Interviewer: A tryptophan on a helix marks this site on our target, the transcriptional regulator MraZ from Actinomycetota.

The target sequence: MTFRGTFDLTLDAKNRLTVPTRYRASFAEGIVLAAGLEDCVAIWRPEDYDAWTAAALEGHSPLSPEFRKLKRHFTANSHPTELDGAGRVMVPRFLLDSGKLTKDVSVVGAGECLEIWDRTGWASYNGEVLENVSDIAAGLQSSAG

The starting minibinder: SIEFLESKMVALAEQMKPLVEQMKAAEADGDESKAEEVKEEYDFLQSQLHRAYRAYMFYKRQAEAANQ

Predicted complex (target, then binder):
């Protein structure tokens, strides 16, 4: 399953996100909300999150302190939940804080998961990326001569 | 490598440019189905660009620290 698209959405008074209709079937068996690598909150299918974390733990002995610390990090920064009858998921406060989310959000397909970004934070991040890529392109053209 | 990521980001950005024009044209024609198709492809390329950017910034910072 590949998650695509950008959807401008608003969290309701109870901090619930209406998941885009095209993806609700993908989450029929549950959801894991997890802190993202940037200022965002990731929405995972439980099996995909388990696979992703298992891959990240690979190469560590289960008896090692490193394994236990990393495993604890993944479990402490995730929230298993499910869609309600209206296709909504509630985002707990610790994840809202982690992602610096307000009520106005952009939900972004990141391939393996969806990501919830603050609307303004997403716009700023996009601008930064495109500006830096433009600078890189100018540099490559100069050295290619 | 950093050079690979630079080339990948530039290539992705170049692929995205014509999609902006195609989206504008479809909207001007009132072809909402076409506009949505183009937006989906644009959004997919954008997500790939951001993944490459995350990796690029990580390795660039490591390379700069190693040269201190």
């Amino acid at each position: 399953m590949t998650f695509r698209g950008t959807f401008d959405l608003t969290l309701d008074a109870k901090n619930r996100l209406t998941v885009p209709t095209r993806y609700r079937a993908s989450f029929a068996e549950g959801i894991v909300l997890a802190a993202g690598l940037e200022d965002c909150v990731a929405i995972w299918r439980p099996e995909d999150y388990d696979a992703w974390t298992a891959a990240a733990l690979e190469g560590h002995s289960p008896l090692s302190p490193e394994f236990r610390k990393l495993k604890r990090h993944f479990t402490a920064n995730s929230h298993p939940t499910e869609l309600d009858g209206a296709g909504r998921v509630m985002v707990p406060r610790f994840l809202l804080d982690s992602g610096k989310l307000t009520k106005d959000v952009s939900v972004v397909g990141a391939g393996e998961c969806l990501e919830i970004w603050d609307r303004t934070g997403w716009a700023s991040y996009n601008g930064e990326v495109l500006e830096n890529v433009s600078d890189i392109a100018a540099g490559l053209q100069s050295s290619a001569g | 490598s950093i050079e690979f990521l630079e080339s990948k980001m530039v290539a992705l950005a170049e692929q995205m440019k014509p999609l902006v024009e195609q989206m504008k044209a479809a909207e001007a024609d009132g072809d909402e189905s076409k506009a949505e198709e183009v937006k989906e492809e644009y959004d997919f390329l954008q997500s790939q660009l951001h993944r490459a950017y995350r990796a690029y910034m990580f390795y660039k910072r490591q390379a700069e620290a190693a040269n201190q």

What meets that tryptophan?

Designer: The binder's His50, on its second helix, rests against target Trp122. Every structure and effect we discuss is a computed prediction, unconfirmed by experiment.

Interviewer: Take the binder swaps p.Glu6Arg + p.Gln46Asn + p.Arg51Gln. First-helix Glu6 touches target Ile136, while second-helix Gln46 and Arg51 hydrogen-bond to target Asn126 and the Ala110 backbone, respectively. Is this mutant predicted to bind worse than the start?

Designer: No, far better, and it becomes the incumbent, our best so far. Arg6 bonds to Ile136's backbone, Asn46 keeps the Asn126 bond, and Gln51 touches Ala110. Binder Ser47 gains hydrogen bonds to the target backbone at Gly5 and Gly109, suggesting better seating, though no swap earns individual credit.

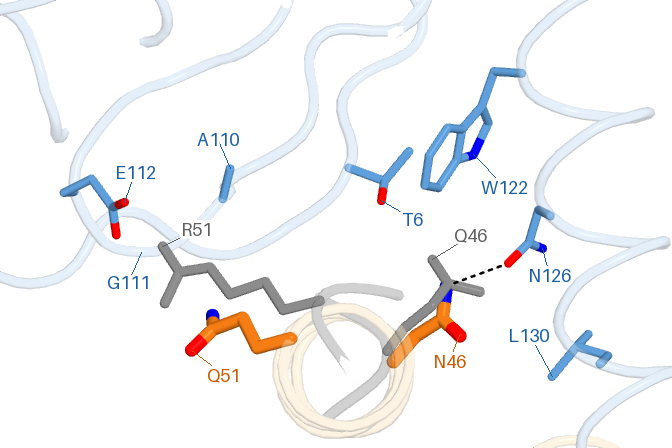
Swaps p.Gln46Asn + p.Arg51Gln, with old side chains gray, new ones orange, and target residues, including Ala110 and Asn126, blue. In every panel, a dashed line is a polar contact in that particular model; the text goes by what most predictions agree on, which may be fewer bonds.

Interviewer: Does p.Arg6Glu + p.Phe44Val + p.Gln51Arg sacrifice predicted strength? It reverses two swaps and shrinks second-helix Phe44, which touches target Arg4.

Designer: No, strength improves, making this the incumbent. Glu6 touches target Ile136 and Leu140, Val44 keeps Arg4, and Arg51 forms a salt bridge with target Glu112. Any of these might contribute.

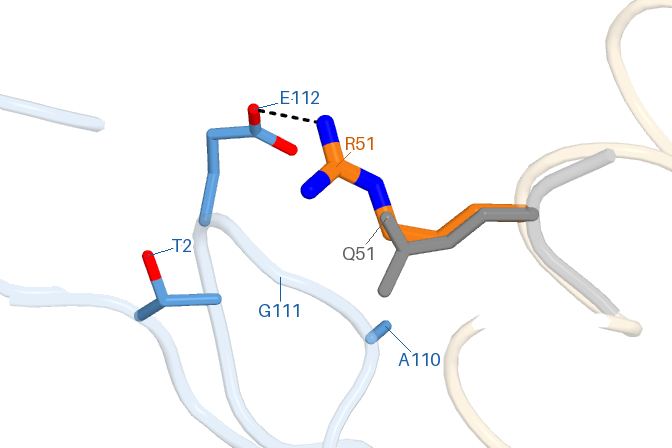
Swap p.Gln51Arg beside target Ala110, Gly111 and Glu112.

Interviewer: Is the incumbent improved by p.Glu6Arg alone, at that Ile136 and Leu140 contact?

Designer: It appears not; predicted binding worsens sharply. Arg6 regains the Ile136 backbone bond but loses Leu140, which hardly explains so large a drop. The first mutant may have succeeded despite this swap.

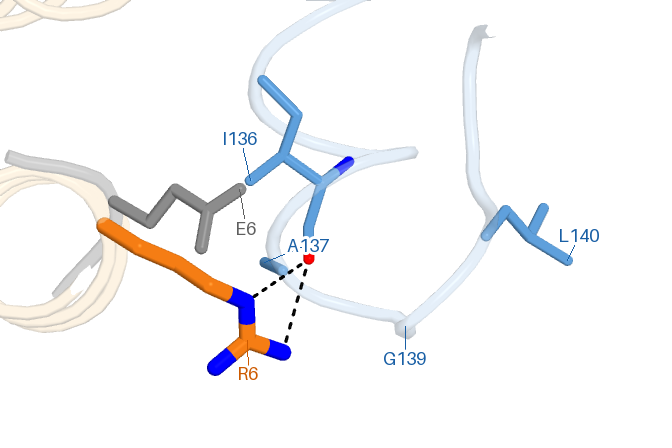
Swap p.Glu6Arg beside target Ile136 and Leu140.

Interviewer: Second-helix Gln48 only grazes target Arg4. Is p.Gln48Asp predicted to bind worse?

Designer: No, better, and it becomes the incumbent. Asp48 forms a salt bridge with Arg4, and binder Leu49 gains contact with target Leu130. Pairing opposite charges probably explains the gain.

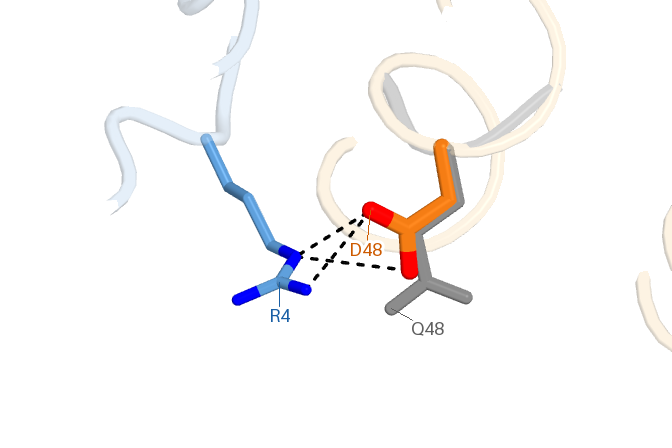
Swap p.Gln48Asp beside target Arg4.

Interviewer: Does p.Asp43His + p.Asn46His + p.His50Ile sacrifice modelled strength? Asp43 lies against target Gly5 and Thr6, Asn46 and His50 both bond to Asn126, and His50 also touches target Trp122, Tyr125 and Val129.

Designer: Yes, a great deal. The new histidines keep their predecessors' partners, but Ile50 loses Tyr125 and Asn126. Its side chain cannot hydrogen-bond, which may be part of the cost.

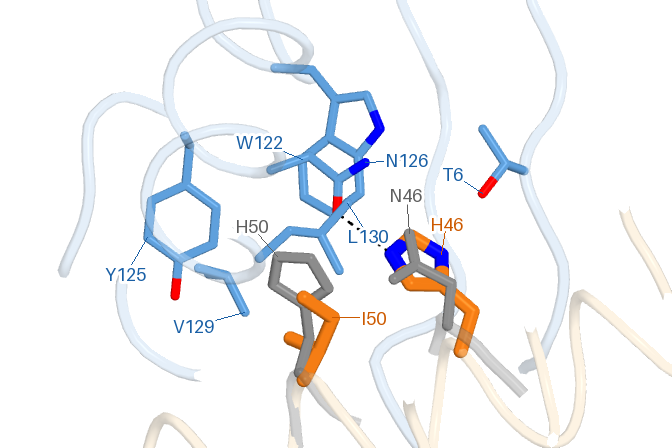
Swaps p.Asn46His + p.His50Ile beside target Trp122, Tyr125 and Asn126.

Interviewer: Is the binder improved by p.Val10Ala + p.Tyr53Gln + p.Arg54Glu? First-helix Val10 touches target Ala137. On the second helix, Tyr53 meets target Val129 and Asn132, and Arg54 pairs with target Glu38 and Glu115.

Designer: It appears not; predicted binding is far worse, and the binder has no reliable placement. Glu54 plausibly repels those glutamates.

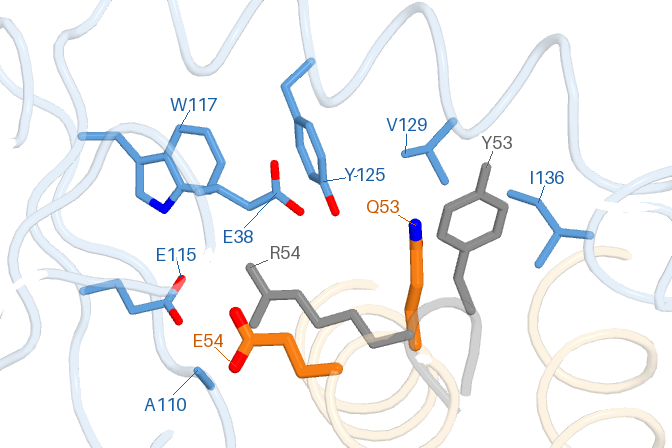
Swaps p.Tyr53Gln + p.Arg54Glu with target Glu38, Glu115 and Val129.

Interviewer: In p.Tyr42Phe + p.His50Trp + p.Tyr53Leu, second-helix Tyr42, which brushes target Leu130, changes along with both rings touching Val129. Is predicted binding worse?

Designer: Yes, far worse, with no trustworthy arrangement. Tryptophan may crowd the histidine's niche, and leucine cannot supply tyrosine's hydrogen bond to Asn132.

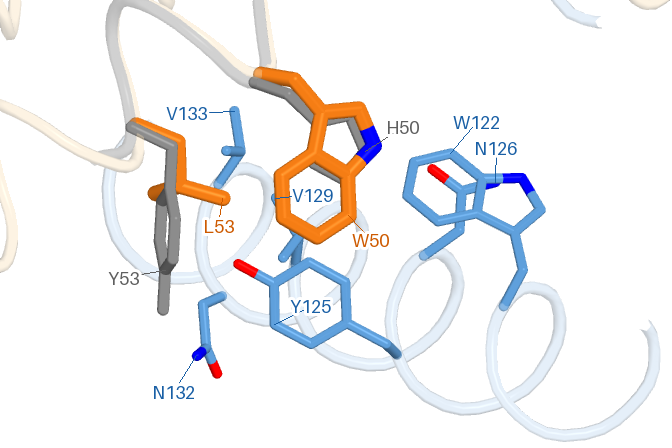
Swaps p.His50Trp + p.Tyr53Leu, laid onto the earlier design's pose, with target Trp122, Val129 and Asn132.

Interviewer: Does p.Lys39His + p.Val44Arg + p.His50Arg sacrifice expected strength? Second-helix Lys39 skims target Thr6, Val44 meets Arg4, and His50 adjoins Trp122.

Designer: Yes, heavily, and the binder's position becomes uncertain. Arg44 may repel target Arg4, while Arg50 may fit poorly where a compact ring sits.

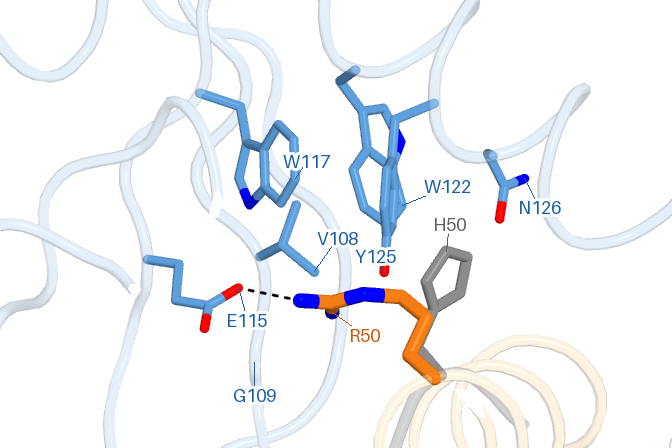
Swap p.His50Arg with target Trp122, Tyr125 and Asn126.

Interviewer: Does p.Met16Leu + p.Glu40Gln + p.Arg51Lys improve things? First-helix Met16 and second-helix Glu40 just reach target Leu130 and Arg22, respectively. Arg51 now simply rests on target Gly111.

Designer: Apparently not; computed binding is far worse. Leu16 still grazes Leu130, Gln40 and Lys51 hold no steady contact, and binder Asp48 and Leu49 lose packing against Arg4 and Leu130. That loosening may matter, but its cause is unclear.

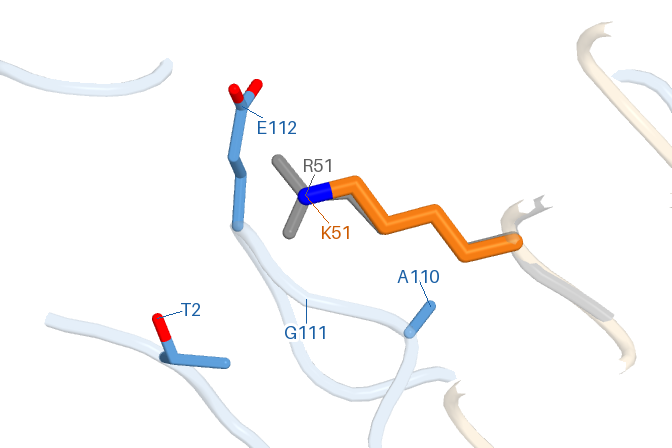
Swap p.Arg51Lys with target Gly111 and Glu112.

Interviewer: Is p.Arg54Phe, replacing only the partner of Glu38 and Glu115, predicted to be worse?

Designer: Yes, far worse. Phe54 finds no lasting partner. An uncharged ring cannot replace those salt bridges, so this acidic patch probably needs the positive charge.

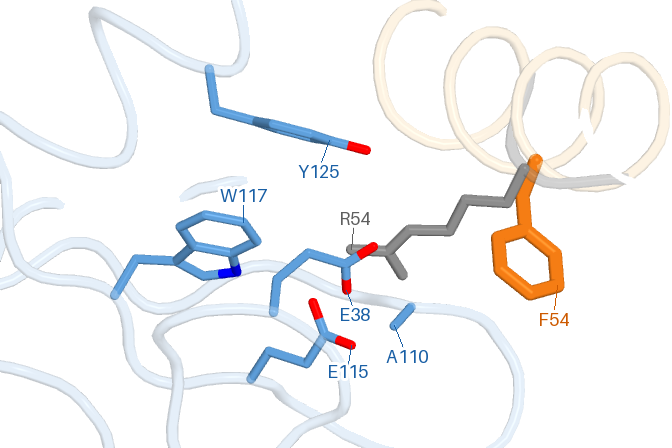
Swap p.Arg54Phe with target Glu38 and Glu115.

Interviewer: Does p.Asp43Tyr + p.Asp48Leu + p.Arg51Val cost predicted strength? The old residues meet the target's Gly5–Thr6 stretch, Arg4 and Gly111, respectively.

Designer: Yes, a lot. Tyr43 keeps the same neighbours and Val51 touches Ala110, but Leu48 meets Arg4 without a salt bridge. The bonds from binder Ser47 to Gly109 and His50 to Asn126 also vanish, so several polar losses may add up.

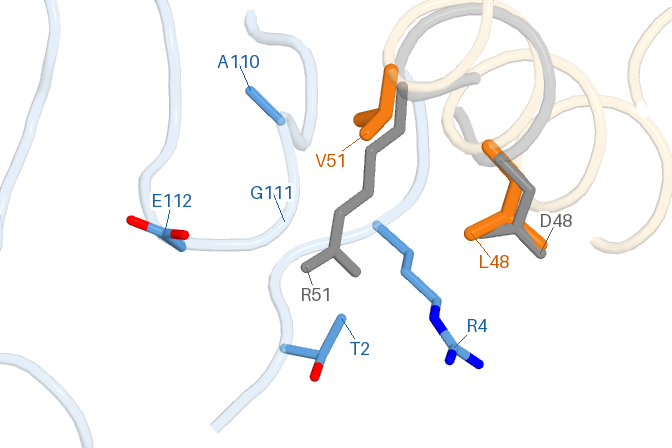
Swaps p.Asp48Leu + p.Arg51Val beside target Arg4 and Ala110.

Interviewer: Is the binder improved by p.Val10Tyr + p.Tyr42Phe + p.Ser47Glu? Val10 touches target Ala137, Tyr42 skims Leu130, and Ser47 bonds to Gly5 and Gly109.

Designer: It appears not; modelled binding falls steeply, leaving no dependable placement. Glutamate may be too long for serine's spot against the target backbone, though bulky Tyr10 could also interfere.

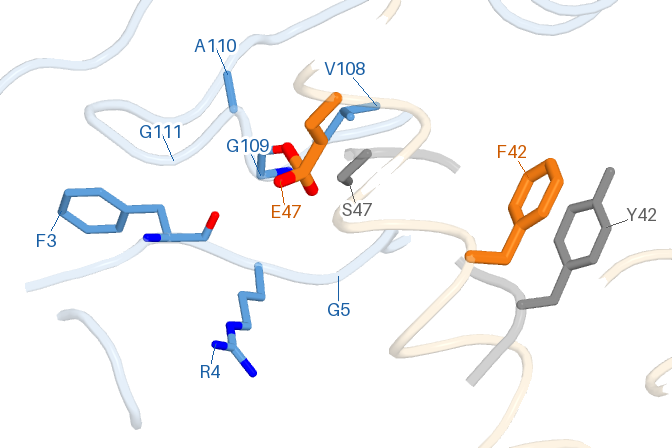
Swaps p.Tyr42Phe + p.Ser47Glu with target Arg4, Gly5 and Gly109.

Interviewer: Is p.Met9Val + p.Arg51Ala + p.Arg54Asn expected to bind worse? First-helix Met9 touches target Val133, and the arginines meet Gly111 and the glutamate pair.

Designer: Yes, far worse. Val9 keeps Val133, but Ala51 and Asn54 scarcely reach the target. Losing Arg54's salt bridges is again a likely contributor.

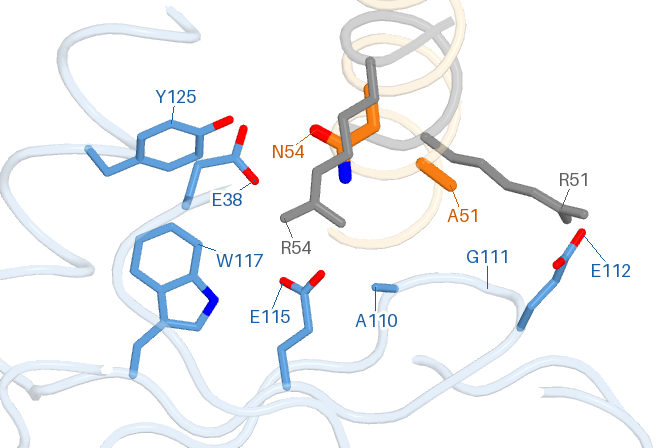
Swaps p.Arg51Ala + p.Arg54Asn with target Glu38, Gly111 and Glu115.

Interviewer: Does p.Val20Lys + p.Lys34Arg + p.Arg51Ile sacrifice predicted strength? Arg51 touches Gly111, while Val20 and Lys34, one on each helix, lack steady target contacts.

Designer: No, strength is roughly preserved, and the incumbent stays. Lys20 and Arg34 remain unengaged, and Ile51 lies against Ala110 and Gly111. Nonpolar contact seems sufficient at this loop.

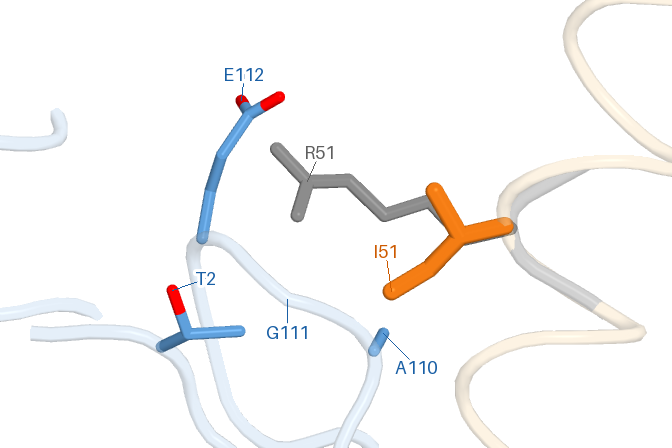
Swap p.Arg51Ile beside target Ala110 and Gly111.

Interviewer: Does p.Asp43Glu improve the binder by lengthening the acid against target Gly5 and Thr6?

Designer: It appears not; predicted binding worsens. Glu43 adds a hydrogen bond to Thr6, but binder Leu49 loses Leu130. The longer side chain may disturb the helix's seating.

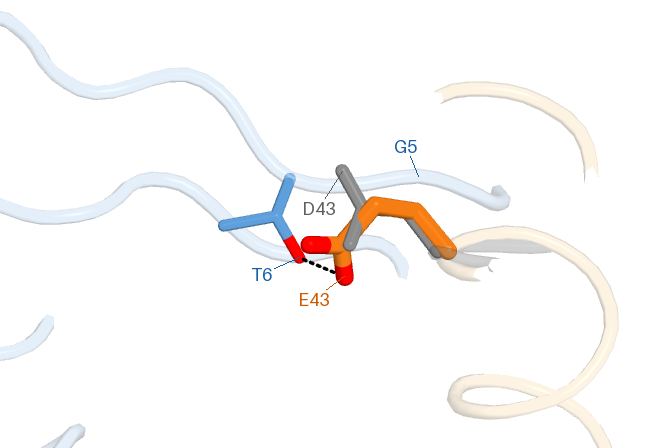
Swap p.Asp43Glu beside target Gly5 and Thr6.

Interviewer: Is p.Val10Ala + p.Val44Phe + p.Arg51Leu predicted to be worse? The old residues touch target Ala137, Arg4 and Gly111, respectively.

Designer: No, about equivalent, so the incumbent stays. Those contacts persist, and Phe44 also reaches target Gly5 and Arg22. These positions seem tolerant, although opposing effects could cancel.

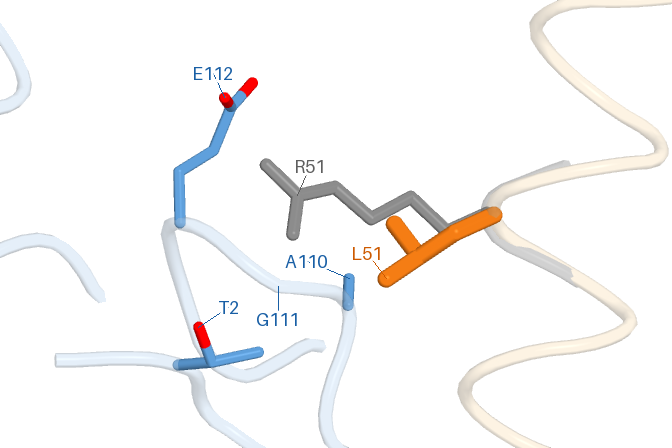
Swap p.Arg51Leu beside target Ala110 and Gly111.

Interviewer: Which design comes out best?

Designer: The one carrying p.Phe44Val + p.Gln46Asn + p.Gln48Asp, predicted to bind far better than the start.

Its sequence: SIEFLESKMVALAEQMKPLVEQMKAAEADGDESKAEEVKEEYDVLNSDLHRAYRAYMFYKRQAEAANQ

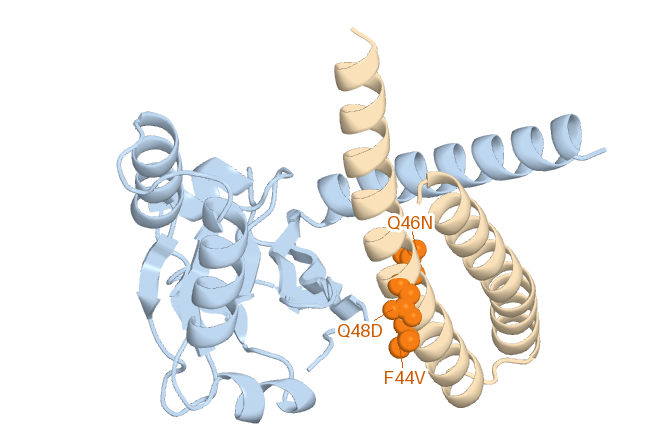
The whole final complex, with the target pale blue, the binder pale orange, and side chains differing from the start as orange spheres.

Interviewer: What does this target want from a binder?

Designer: The predictions most clearly favor complementary charges on the second helix: Arg54 for target Glu38 and Glu115, and Asp48 for target Arg4. They also prefer aspartate to glutamate at binder position 43.

Combined swaps suggest, less firmly, keeping small Ser47 against the target backbone, Asn46 and His50 bonded to target Asn126, and Tyr53 against target Val129 and Asn132. Nonpolar Met9, Val10 and Leu49 cover the target's helical patch of Leu130, Val133 and Ala137, while binder positions 44 and 51 appear to allow some variety.

The predictions argue against arginine in place of the binder's Glu6, against removing the salt bridges at 48 or 54, and probably against enlarging Ser47 or replacing His50.